# Computational notes on a minibinder against a YokE-like PH domain

The target was a YokE-like PH domain-containing protein from a Clostridia bacterium, and the binder was a helical minibinder of 86 residues.

Target sequence: MKQELEQKIQKILASNFETPSIFRTVLKKELAITEKEEILDIVNIQREYADAVKKTQIYSPAVLLIATTYGLIVVEEGQTALELDYGGYRIRHIMYSKIQCLEFDTCLLLGVFKLVLGTGNEPDLLIEFNTARNYYEFEALVDNVRRKMVENERALHA

Starting binder sequence: GLGFADRMLDLFDRAERRPFSDDDFEELRELLAEYADYYAVSDEEKRRILDKLDRIRRSPDSYRRMKRAARDMRNTKFFRYYLRNR

Folding the sequences together gives this model.
């Protein structure tokens, strides 16, 4: 719901050291998201630490997925210690009209969200997530993306 | 390191070699609950995972399903990291 989405966004905006600063920049629409784009849903895959109590030594960097009115934006923090220290990131923009297939494969702890984007020459999106933490968030994201894919198909054939 | 992780890895090996007994399922269930606590997972997400294990247990093809589940869990980012660094 809209209130739940606002709460998820505010949690990221209010975070200090556990969330990459690039996520806040994007959610404030200071980068990547235009003023006319509406955010429909987000999934925040939090950092995973070798010591989850002390929150030291990141072995799985954070990822933010943003469903907008135009497509999916994927923001990944850097994967190496150097990239993390320099605030490195990658942003990928995926228009709903460019998604050929959506795969959502889950088991006890392993979840895989996959978007097939091209004829084999364009890299697919493959996001591994921990179903202990992000299952329902990804379930909702899948519903949003699928609805947009259906809407785009109807518009193309109307 | 983490005692529950080592015990889960032992159970993953057992799942490859033989059908899980009721005791094996109960042990994995307890370890998954401990795993969920380690990740500070919500009560709702914790129940969902444990319910999914219970569904595998009740399935007529539980051996095949548990074997796949064990392989998938071993291949998570957590266990890949843990195995490289223990």
């Amino acid at each position: 719901m809209k209130q739940e989405l606002e709460q998820k966004i505010q949690k990221i905006l209010a975070s200090n050291f556990e969330t990459p600063s690039i996520f806040r920049t994007v959610l404030k629409k200071e980068l990547a998201i235009t003023e006319k784009e509406e955010i429909l849903d987000i999934v925040n895959i939090q950092r995973e630490y070798a010591d989850a109590v002390k929150k030291t030594q990141i072995y799985s960097p954070a990822v933010l997925l943003i469903a907008t009115t135009y497509g999916l934006i994927v923001v990944e923090e850097g994967q190496t210690a150097l990239e993390l220290d320099y605030g490195g990131y990658r942003i990928r923009h995926i228009m709903y009209s460019k998604i050929q297939c959506l795969e959502f494969d889950t088991c006890l702890l392993l979840g895989v969200f996959k978007l097939v984007l091209g004829t084999g020459n364009e890299p697919d999106l493959l996001i591994e997530f921990n179903t202990a933490r992000n299952y329902y968030e990804f379930e909702a994201l899948v519903d949003n993306v699928r609805r947009k894919m259906v809407e785009n198909e109807r518009a193309l054939h109307a | 390191g983490l005692g529950f992780a080592d015990r889960m890895l032992d159970l993953f090996d057992r799942a490859e070699r033989r059908p899980f007994s009721d005791d094996d399922f109960e042990e994995l269930r307890e370890l998954l609950a401990e795993y969920a606590d380690y990740y500070a997972v919500s009560d709702e997400e914790k129940r969902r995972i444990l319910d999914k294990l219970d569904r595998i247990r009740r399935s007529p093809d539980s051996y095949r399903r548990m074997k796949r589940a064990a392989r998938d869990m071993r291949n998570t980012k957590f266990f890949r990291y843990y195995l490289r660094n223990r």

All structures and binding outcomes below were computed; none was measured.

The modelled site combined a nonpolar patch around the target's C107, L108, L109 and L110, a helix carrying T131, A132, R133, Y135 and Y136, and a polar edge with Y59, S60 and E128. The starting binder covered the patch mainly with helices 2, 3 and 4, while helix 5 reached the polar edge. Each variant was compared with the parent sequence, meaning the best design so far.

## 1. I49->K/K77->F/F78->R

In the parent sequence, I49 on helix 3 lay against the target's A132. On helix 5, K77 hydrogen-bonded to S60 and, through its backbone, to E128, while F78 only grazed Y59. Following I49->K/K77->F/F78->R, predicted binding to the target was greatly reduced, so the parent sequence stayed. None of the three new residues was placed reliably in the model. One likely factor was the lysine charge brought to the nonpolar contact with A132, though the mutations were not separated.

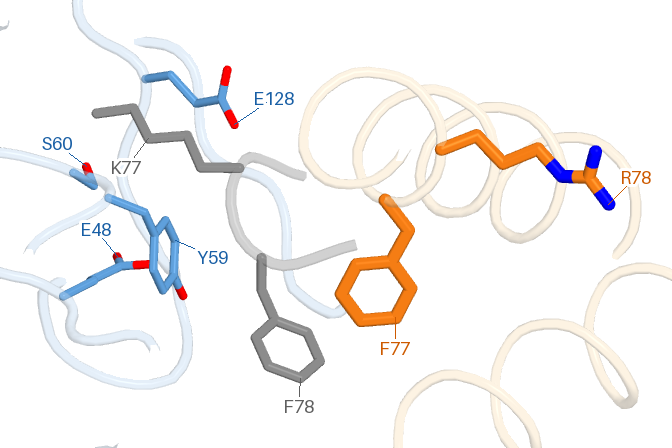
K77->F and F78->R, laid onto the earlier design's pose, with old side chains in gray, new ones in orange and the target's E48, Y59, S60 and E128 in blue. Here and below, any dashes link polar atoms that lie close in one sampled model; the text goes by what most predictions agree on, which may be fewer bonds.

## 2. R48->G/R80->Y

R48, on helix 3, hydrogen-bonded to the backbone of the target's T131 and lay along T131, Y135 and Y136. R80, on helix 5, formed a salt bridge with the target's E128. The R48->G/R80->Y variant's affinity for the target was estimated to be far lower than that of the parent sequence, which was kept. The model gave neither new residue a dependable position. Glycine has no side chain to cover the tyrosines and tyrosine has no positive charge for E128, so either loss may have contributed.

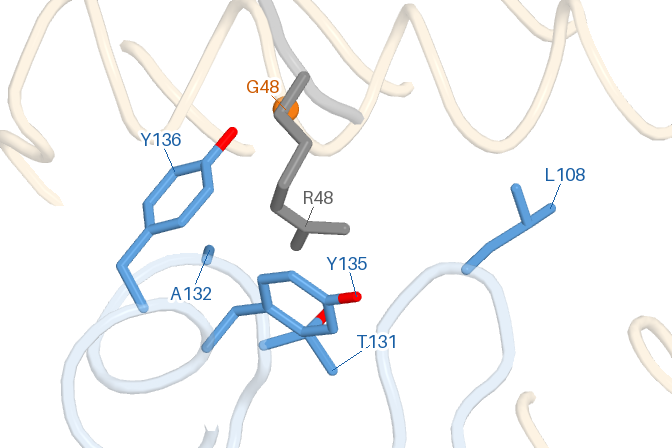
R48->G, shown with the target's L108, T131, A132, Y135 and Y136.

## 3. Y38->L/A69->I

Y38, on helix 2, hydrogen-bonded to the backbone of the target's A52 and touched that residue. A69, on helix 4, sat against L108. Against the target, the Y38->L/A69->I variant was predicted to perform about on par with the parent sequence, which was retained. L38 made no lasting contact, whereas I69 still met L108 and the binder's L32 newly reached it. Contacts from D72, M73 and T76 to the nonpolar patch were lost. The added nonpolar contact may have offset the losses, but the pair hides the separate effects.

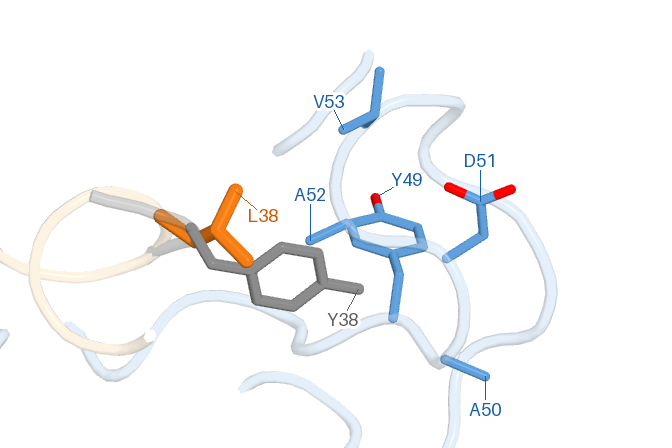
Y38->L, shown with the target's Y49, A50, D51, A52 and V53.

## 4. Y35->D/R48->N/R68->K

Y35, on helix 2, rested on the target's L109 and hydrogen-bonded to N130. R48 spanned T131, Y135 and Y136, and R68, on helix 4, came only marginally near D105. Introducing Y35->D/R48->N/R68->K gave a predicted decline in binding, and the parent sequence was not replaced. None of the new side chains settled into a trustworthy position. Aspartate is small and charged, a poor substitute for tyrosine beside L109, which may explain part of the decline.

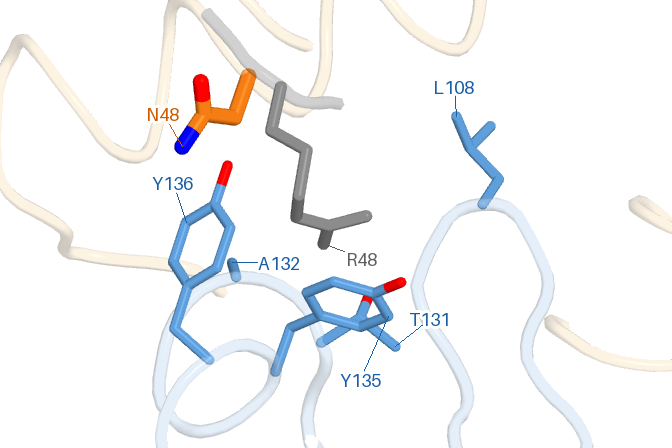
R48->N, shown with the target's L108, T131, A132, Y135 and Y136.

## 5. A69->E/R80->L

A69 lay against the target's L108, and R80 held its salt bridge with E128. Following A69->E/R80->L, binding to the target was predicted to be greatly reduced, so the parent sequence stood. Neither replacement had a reliable modelled position. The changes put a charge where a small nonpolar residue had met L108 and removed the charge facing E128; both are plausible causes, and the variant could not rank them.

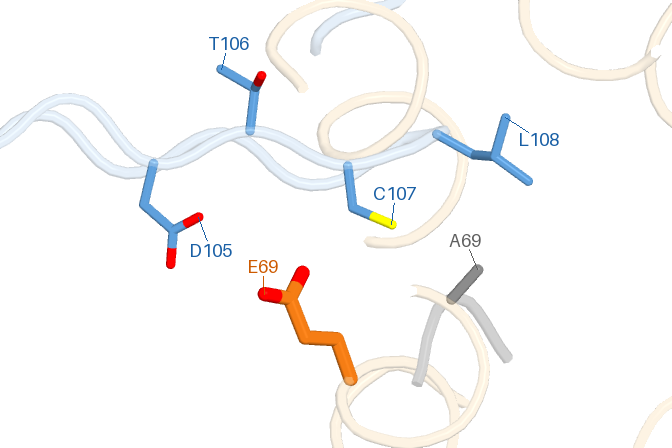
A69->E, laid onto the earlier design's pose, with the target's D105, T106, C107 and L108.

## 6. L32->K/R68->F

L32, on helix 2, covered part of the target's L109, while R68 remained at the margin near D105. The L32->K/R68->F variant's affinity for the target was estimated to be far lower than that of the parent sequence, which was carried on. The model could not place K32 or F68 with confidence. Lysine's charge was probably a poor match for L109, and phenylalanine could not offer D105 a positive charge.

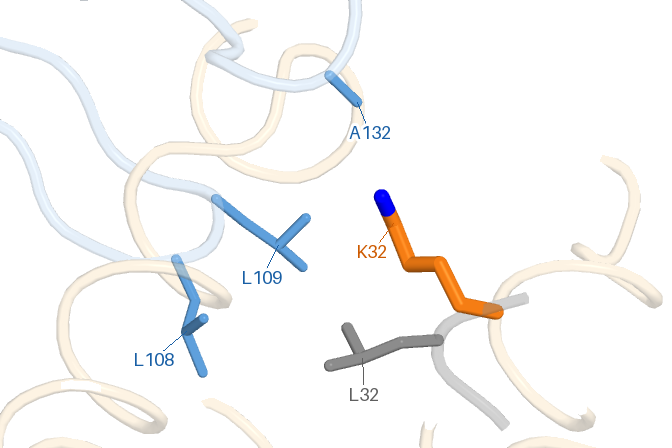
L32->K, laid onto the earlier design's pose, with the target's L108, L109 and A132.

## 7. A69->M

This mutation changed A69 alone, the helix 4 residue resting on the target's L108. Against the target, the A69->M variant was predicted to perform about on par with the parent sequence, which remained in place. M69 kept the contact with L108, but I56 and M73 of the binder lost theirs. The longer nonpolar side chain probably replaced neighboring contacts rather than adding to them.

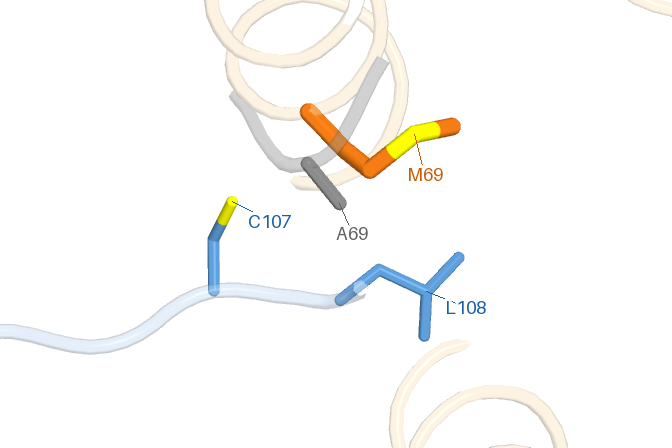
A69->M, shown with the target's C107 and L108.

## 8. Y35->E

Y35 was changed alone; it had joined nonpolar contact with the target's L109 to a hydrogen bond with N130. Introducing Y35->E gave a predicted decline in binding, and the parent sequence was kept. E35 had no dependable position in the model. A charged, non-aromatic side chain was probably a poor replacement beside L109.

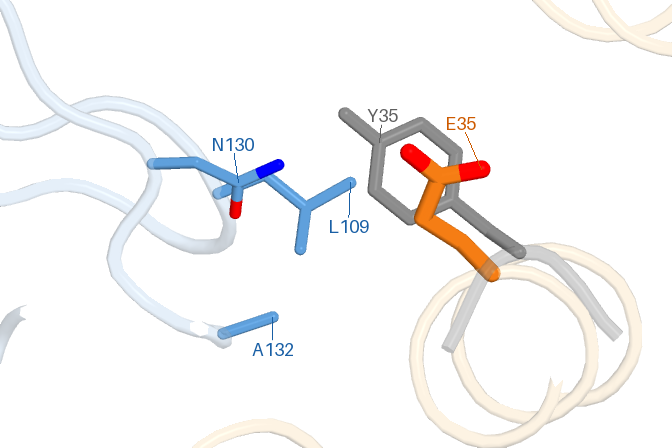
Y35->E, shown with the target's L109, N130 and A132.

## 9. V41->F

V41, in the loop between helices 2 and 3, touched the target's A132. Following V41->F, predicted binding to the target was enhanced, and the variant became the new parent sequence. F41 met both A132 and R133. Elsewhere, the binder's E45 gained a salt bridge with R133 and R48 hydrogen-bonded to the backbone of A132, while L32 lost L109 and both E44 and E45 lost Y136. The larger aromatic side chain likely helped by covering more of the target's helix.

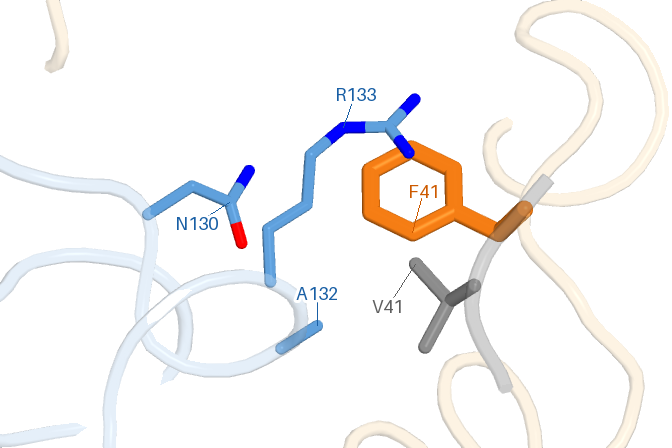
V41->F, shown with the target's N130, A132 and R133.

## 10. Y39->F/K52->E

In the new parent sequence, Y39 on helix 2 touched the target's A52, and its backbone hydrogen-bonded to R133. K52, on helix 3, lay against L108. The Y39->F/K52->E variant's affinity for the target was estimated to be higher than that of the parent sequence, so both mutations were carried forward. F39 kept the backbone bond but lost A52, and E52 stayed against L108. Y38 gained a hydrogen bond to the backbone of A50, and K77 gained contact with E128. These gains may have helped, but the contacts did not show which mutation mattered.

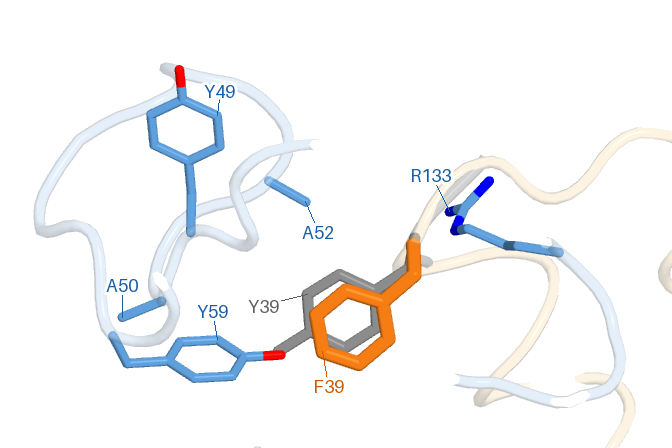
Y39->F, shown with the target's Y49, A50, A52, Y59 and R133.

## 11. F78->V/R84->F

F78 now rested on the target's Y59, while R84, farther along helix 5, had no lasting target contact. Against the target, the F78->V/R84->F variant was predicted to perform far worse than the parent sequence, which stayed. V78 still met Y59 and F84 still touched nothing steadily, but D72 lost C107 and T76 lost L109. Valine's smaller, non-aromatic side chain may have covered Y59 less well, although R84->F was not tested apart.

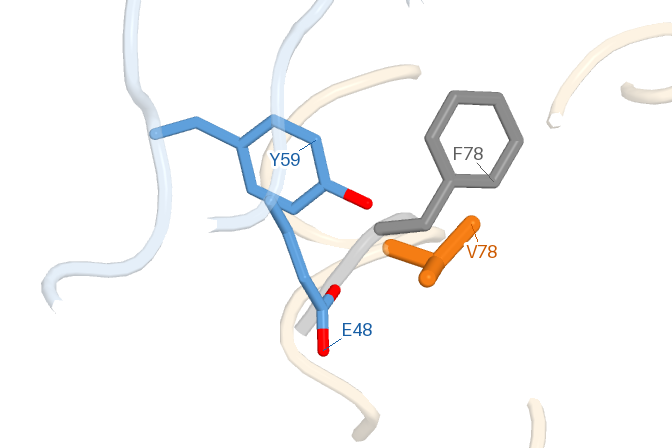
F78->V, shown with the target's E48 and Y59.

## 12. E45->Q/M73->L/Y81->W

E45, on helix 3, formed a salt bridge with the target's R133 and also touched A132. M73 covered L108 and L109, and Y81, on helix 5, met A50 and Y59 and hydrogen-bonded to Q57. Introducing E45->Q/M73->L/Y81->W gave a predicted decline in binding, leaving the parent sequence in place. Q45 hydrogen-bonded to the backbone of A132 but lost R133; L73 kept both leucines, and W81 kept its packing without the Q57 bond. Y35 also lost its bond to N130. Loss of the charge pairing with R133 was one likely contributor.

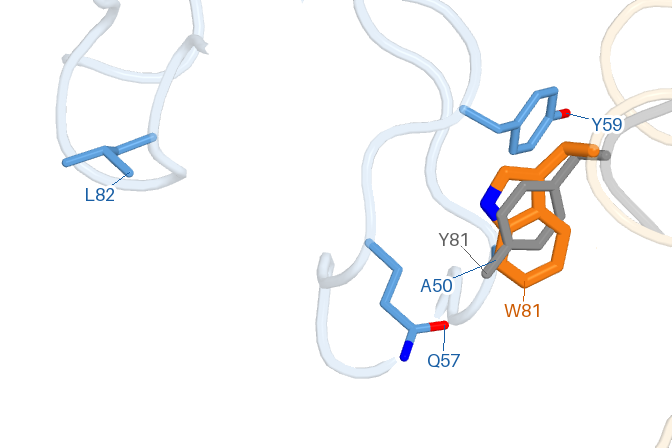
Y81->W, shown with the target's A50, Q57, Y59 and L82.

## 13. R48->F/D72->A/Y81->W

R48 hydrogen-bonded to the backbone of the target's A132 and lay against Y136. D72, on helix 4, met C107 and L110, while Y81 held A50, Y59 and Q57. Following R48->F/D72->A/Y81->W, predicted binding to the target was enhanced, and all three mutations entered the parent sequence. F48 contacted T131, A132, Y135 and Y136; A72 kept both of its contacts; W81 kept A50 and Y59 but not the Q57 bond. The broader aromatic contact at position 48 was a plausible source of the gain, though the variant did not isolate it.

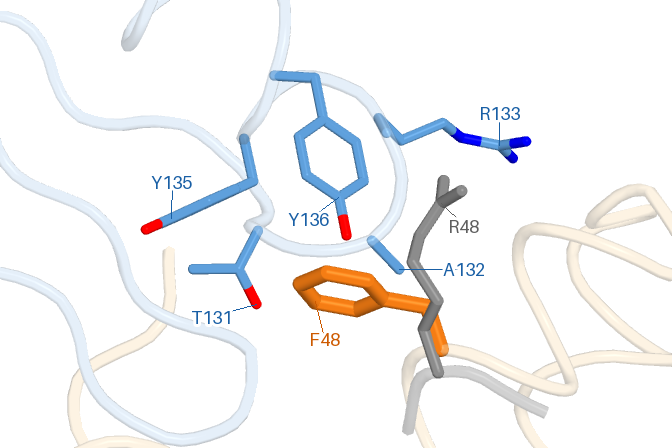
R48->F, shown with the target's T131, A132, R133, Y135 and Y136.

## 14. E45->Q/K77->P

E45 paired with the target's R133, and K77 touched Y59 and E128 while hydrogen-bonding to S60. The E45->Q/K77->P variant's affinity for the target was estimated to be lower than that of the parent sequence, which was retained. Q45 still touched A132 and R133 but had no salt bridge, and P77 kept only Y59. Y35 also lost its bond to N130. Both mutations removed a charge facing an oppositely charged target residue, a likely but undivided cause.

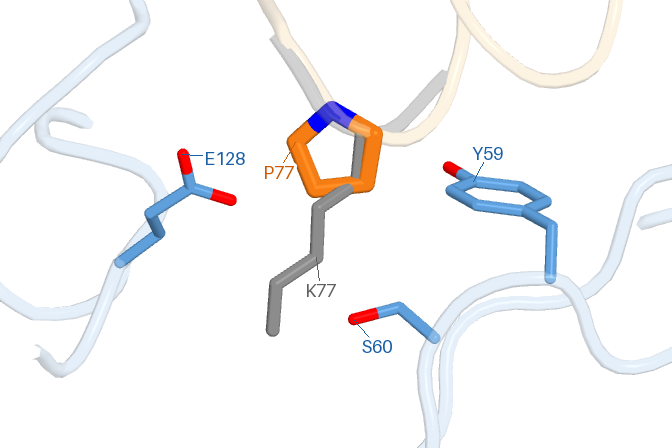
K77->P, shown with the target's Y59, S60 and E128.

## 15. S21->T/M73->L/K77->P

S21, in a loop, had no steady target contact. M73 covered the target's L108 and L109, and K77 served Y59, S60 and E128. Against the target, the S21->T/M73->L/K77->P variant was predicted to perform far worse than the parent sequence, which was kept. T21 remained out of contact, L73 held both leucines, and P77 kept Y59 alone. E52 gained a hydrogen bond to the backbone of L109, but Y35 lost N130. The loss of lysine's polar contacts probably contributed; the contacts did not account for the full size of the drop.

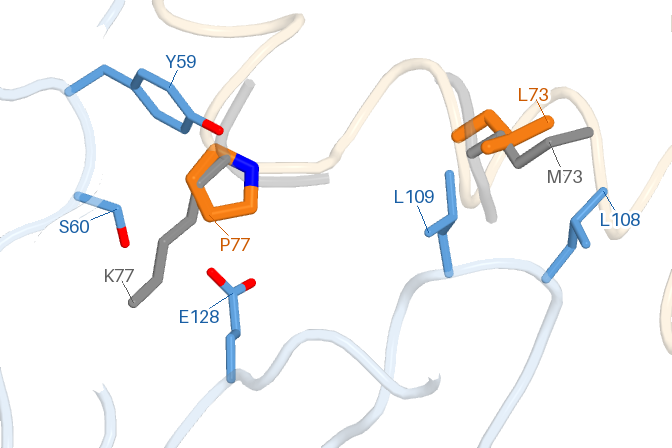
K77->P and M73->L, shown with the target's Y59, S60, L108, L109 and E128.

## 16. F78->K

F78 was changed alone, from its place against the target's Y59. Introducing F78->K gave a large predicted decline in binding, and the parent sequence stayed. K78 still touched Y59, but Y35 lost its bond to N130 and Y38 lost its bond to the backbone of A50. A flexible, charged side chain was probably a weaker partner for Y59 than an aromatic ring.

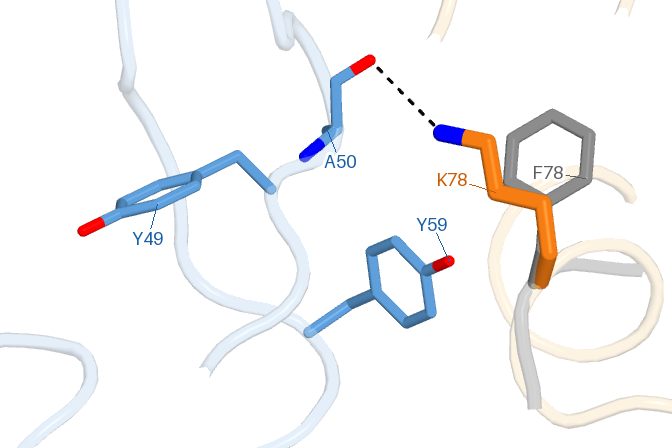
F78->K, shown with the target's Y49, A50 and Y59.

## 17. F48->W/R68->Q/A72->K

F48 covered the target's T131, A132, Y135 and Y136. R68 now formed a salt bridge with D105 and touched C107, while A72 met C107 and L110. Following F48->W/R68->Q/A72->K, binding to the target was predicted to be greatly reduced, so the parent sequence was unchanged. W48 lost Y135, Q68 had only a faint contact with C107, and K72 took up a salt bridge with D105 while keeping its other contacts. F39, E52 and A69 each lost a target contact. The new charge pairing evidently did not make up for the other changes, whose shares remained unknown.

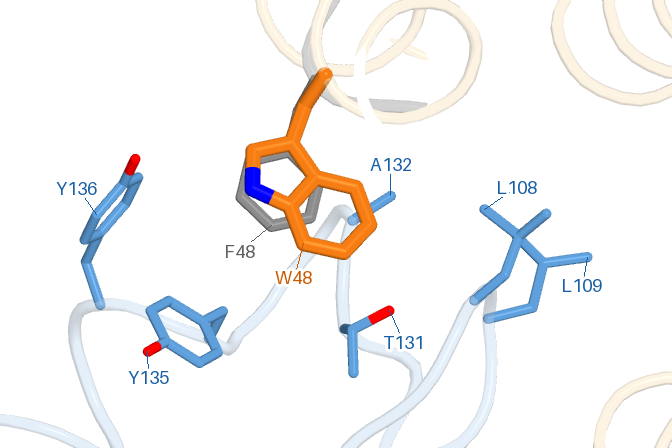
F48->W, shown with the target's L108, L109, T131, A132, Y135 and Y136.

## The final design

The best design was the parent sequence set at variant 13, carrying V41->F, Y39->F/K52->E and R48->F/D72->A/Y81->W. It was predicted to bind far better than the starting design.

Final binder sequence: GLGFADRMLDLFDRAERRPFSDDDFEELRELLAEYADYFAFSDEEKRFILDELDRIRRSPDSYRRMKRAARAMRNTKFFRWYLRNR

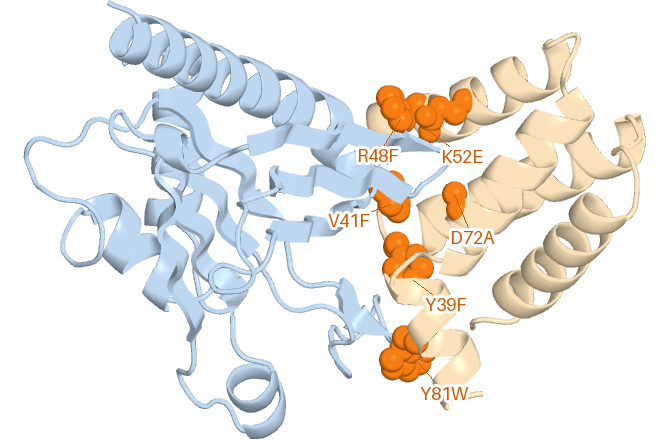
The whole final complex, with the target in pale blue, the binder in pale orange and the side chains that differ from the start as orange spheres.

## What this target wants from a binder

The predictions favored a broad aromatic and nonpolar surface, edged with charges that matched the target's own. The clearest lessons came from single mutations. Phenylalanine at 41 improved coverage of the target's A132 and R133. Position 78 favored phenylalanine against Y59: lysine alone was much worse, and valine and arginine appeared only in losing combinations. Tyrosine at 35 suited L109 and N130; glutamate alone was worse, as was a group containing aspartate. Position 69 accepted alanine or methionine about equally beside L108, and isoleucine was tolerated in a pair, but glutamate belonged to a much weaker variant.

Other preferences were less certain. Phenylalanine at 48 arrived with an improving group and covered the target's tyrosines, while glycine, asparagine and tryptophan there fell in losing groups. Alanine at 72 came with that same gain; lysine there came with a large loss. Phenylalanine at 39 and glutamate at 52 improved binding only as a pair. Position 81 was ambiguous, since tryptophan appeared in both a losing and a winning group.

At the charged edges, the predictions favored keeping E45 for R133, R68 for D105, and K77 and R80 for E128, though every replacement tested there was accompanied by other mutations. Charges placed against the nonpolar surface, as with lysine at 32 or 49, were best avoided, with the same caution. Retained contacts were not enough on their own: K78 still touched Y59, yet its predicted binding fell sharply.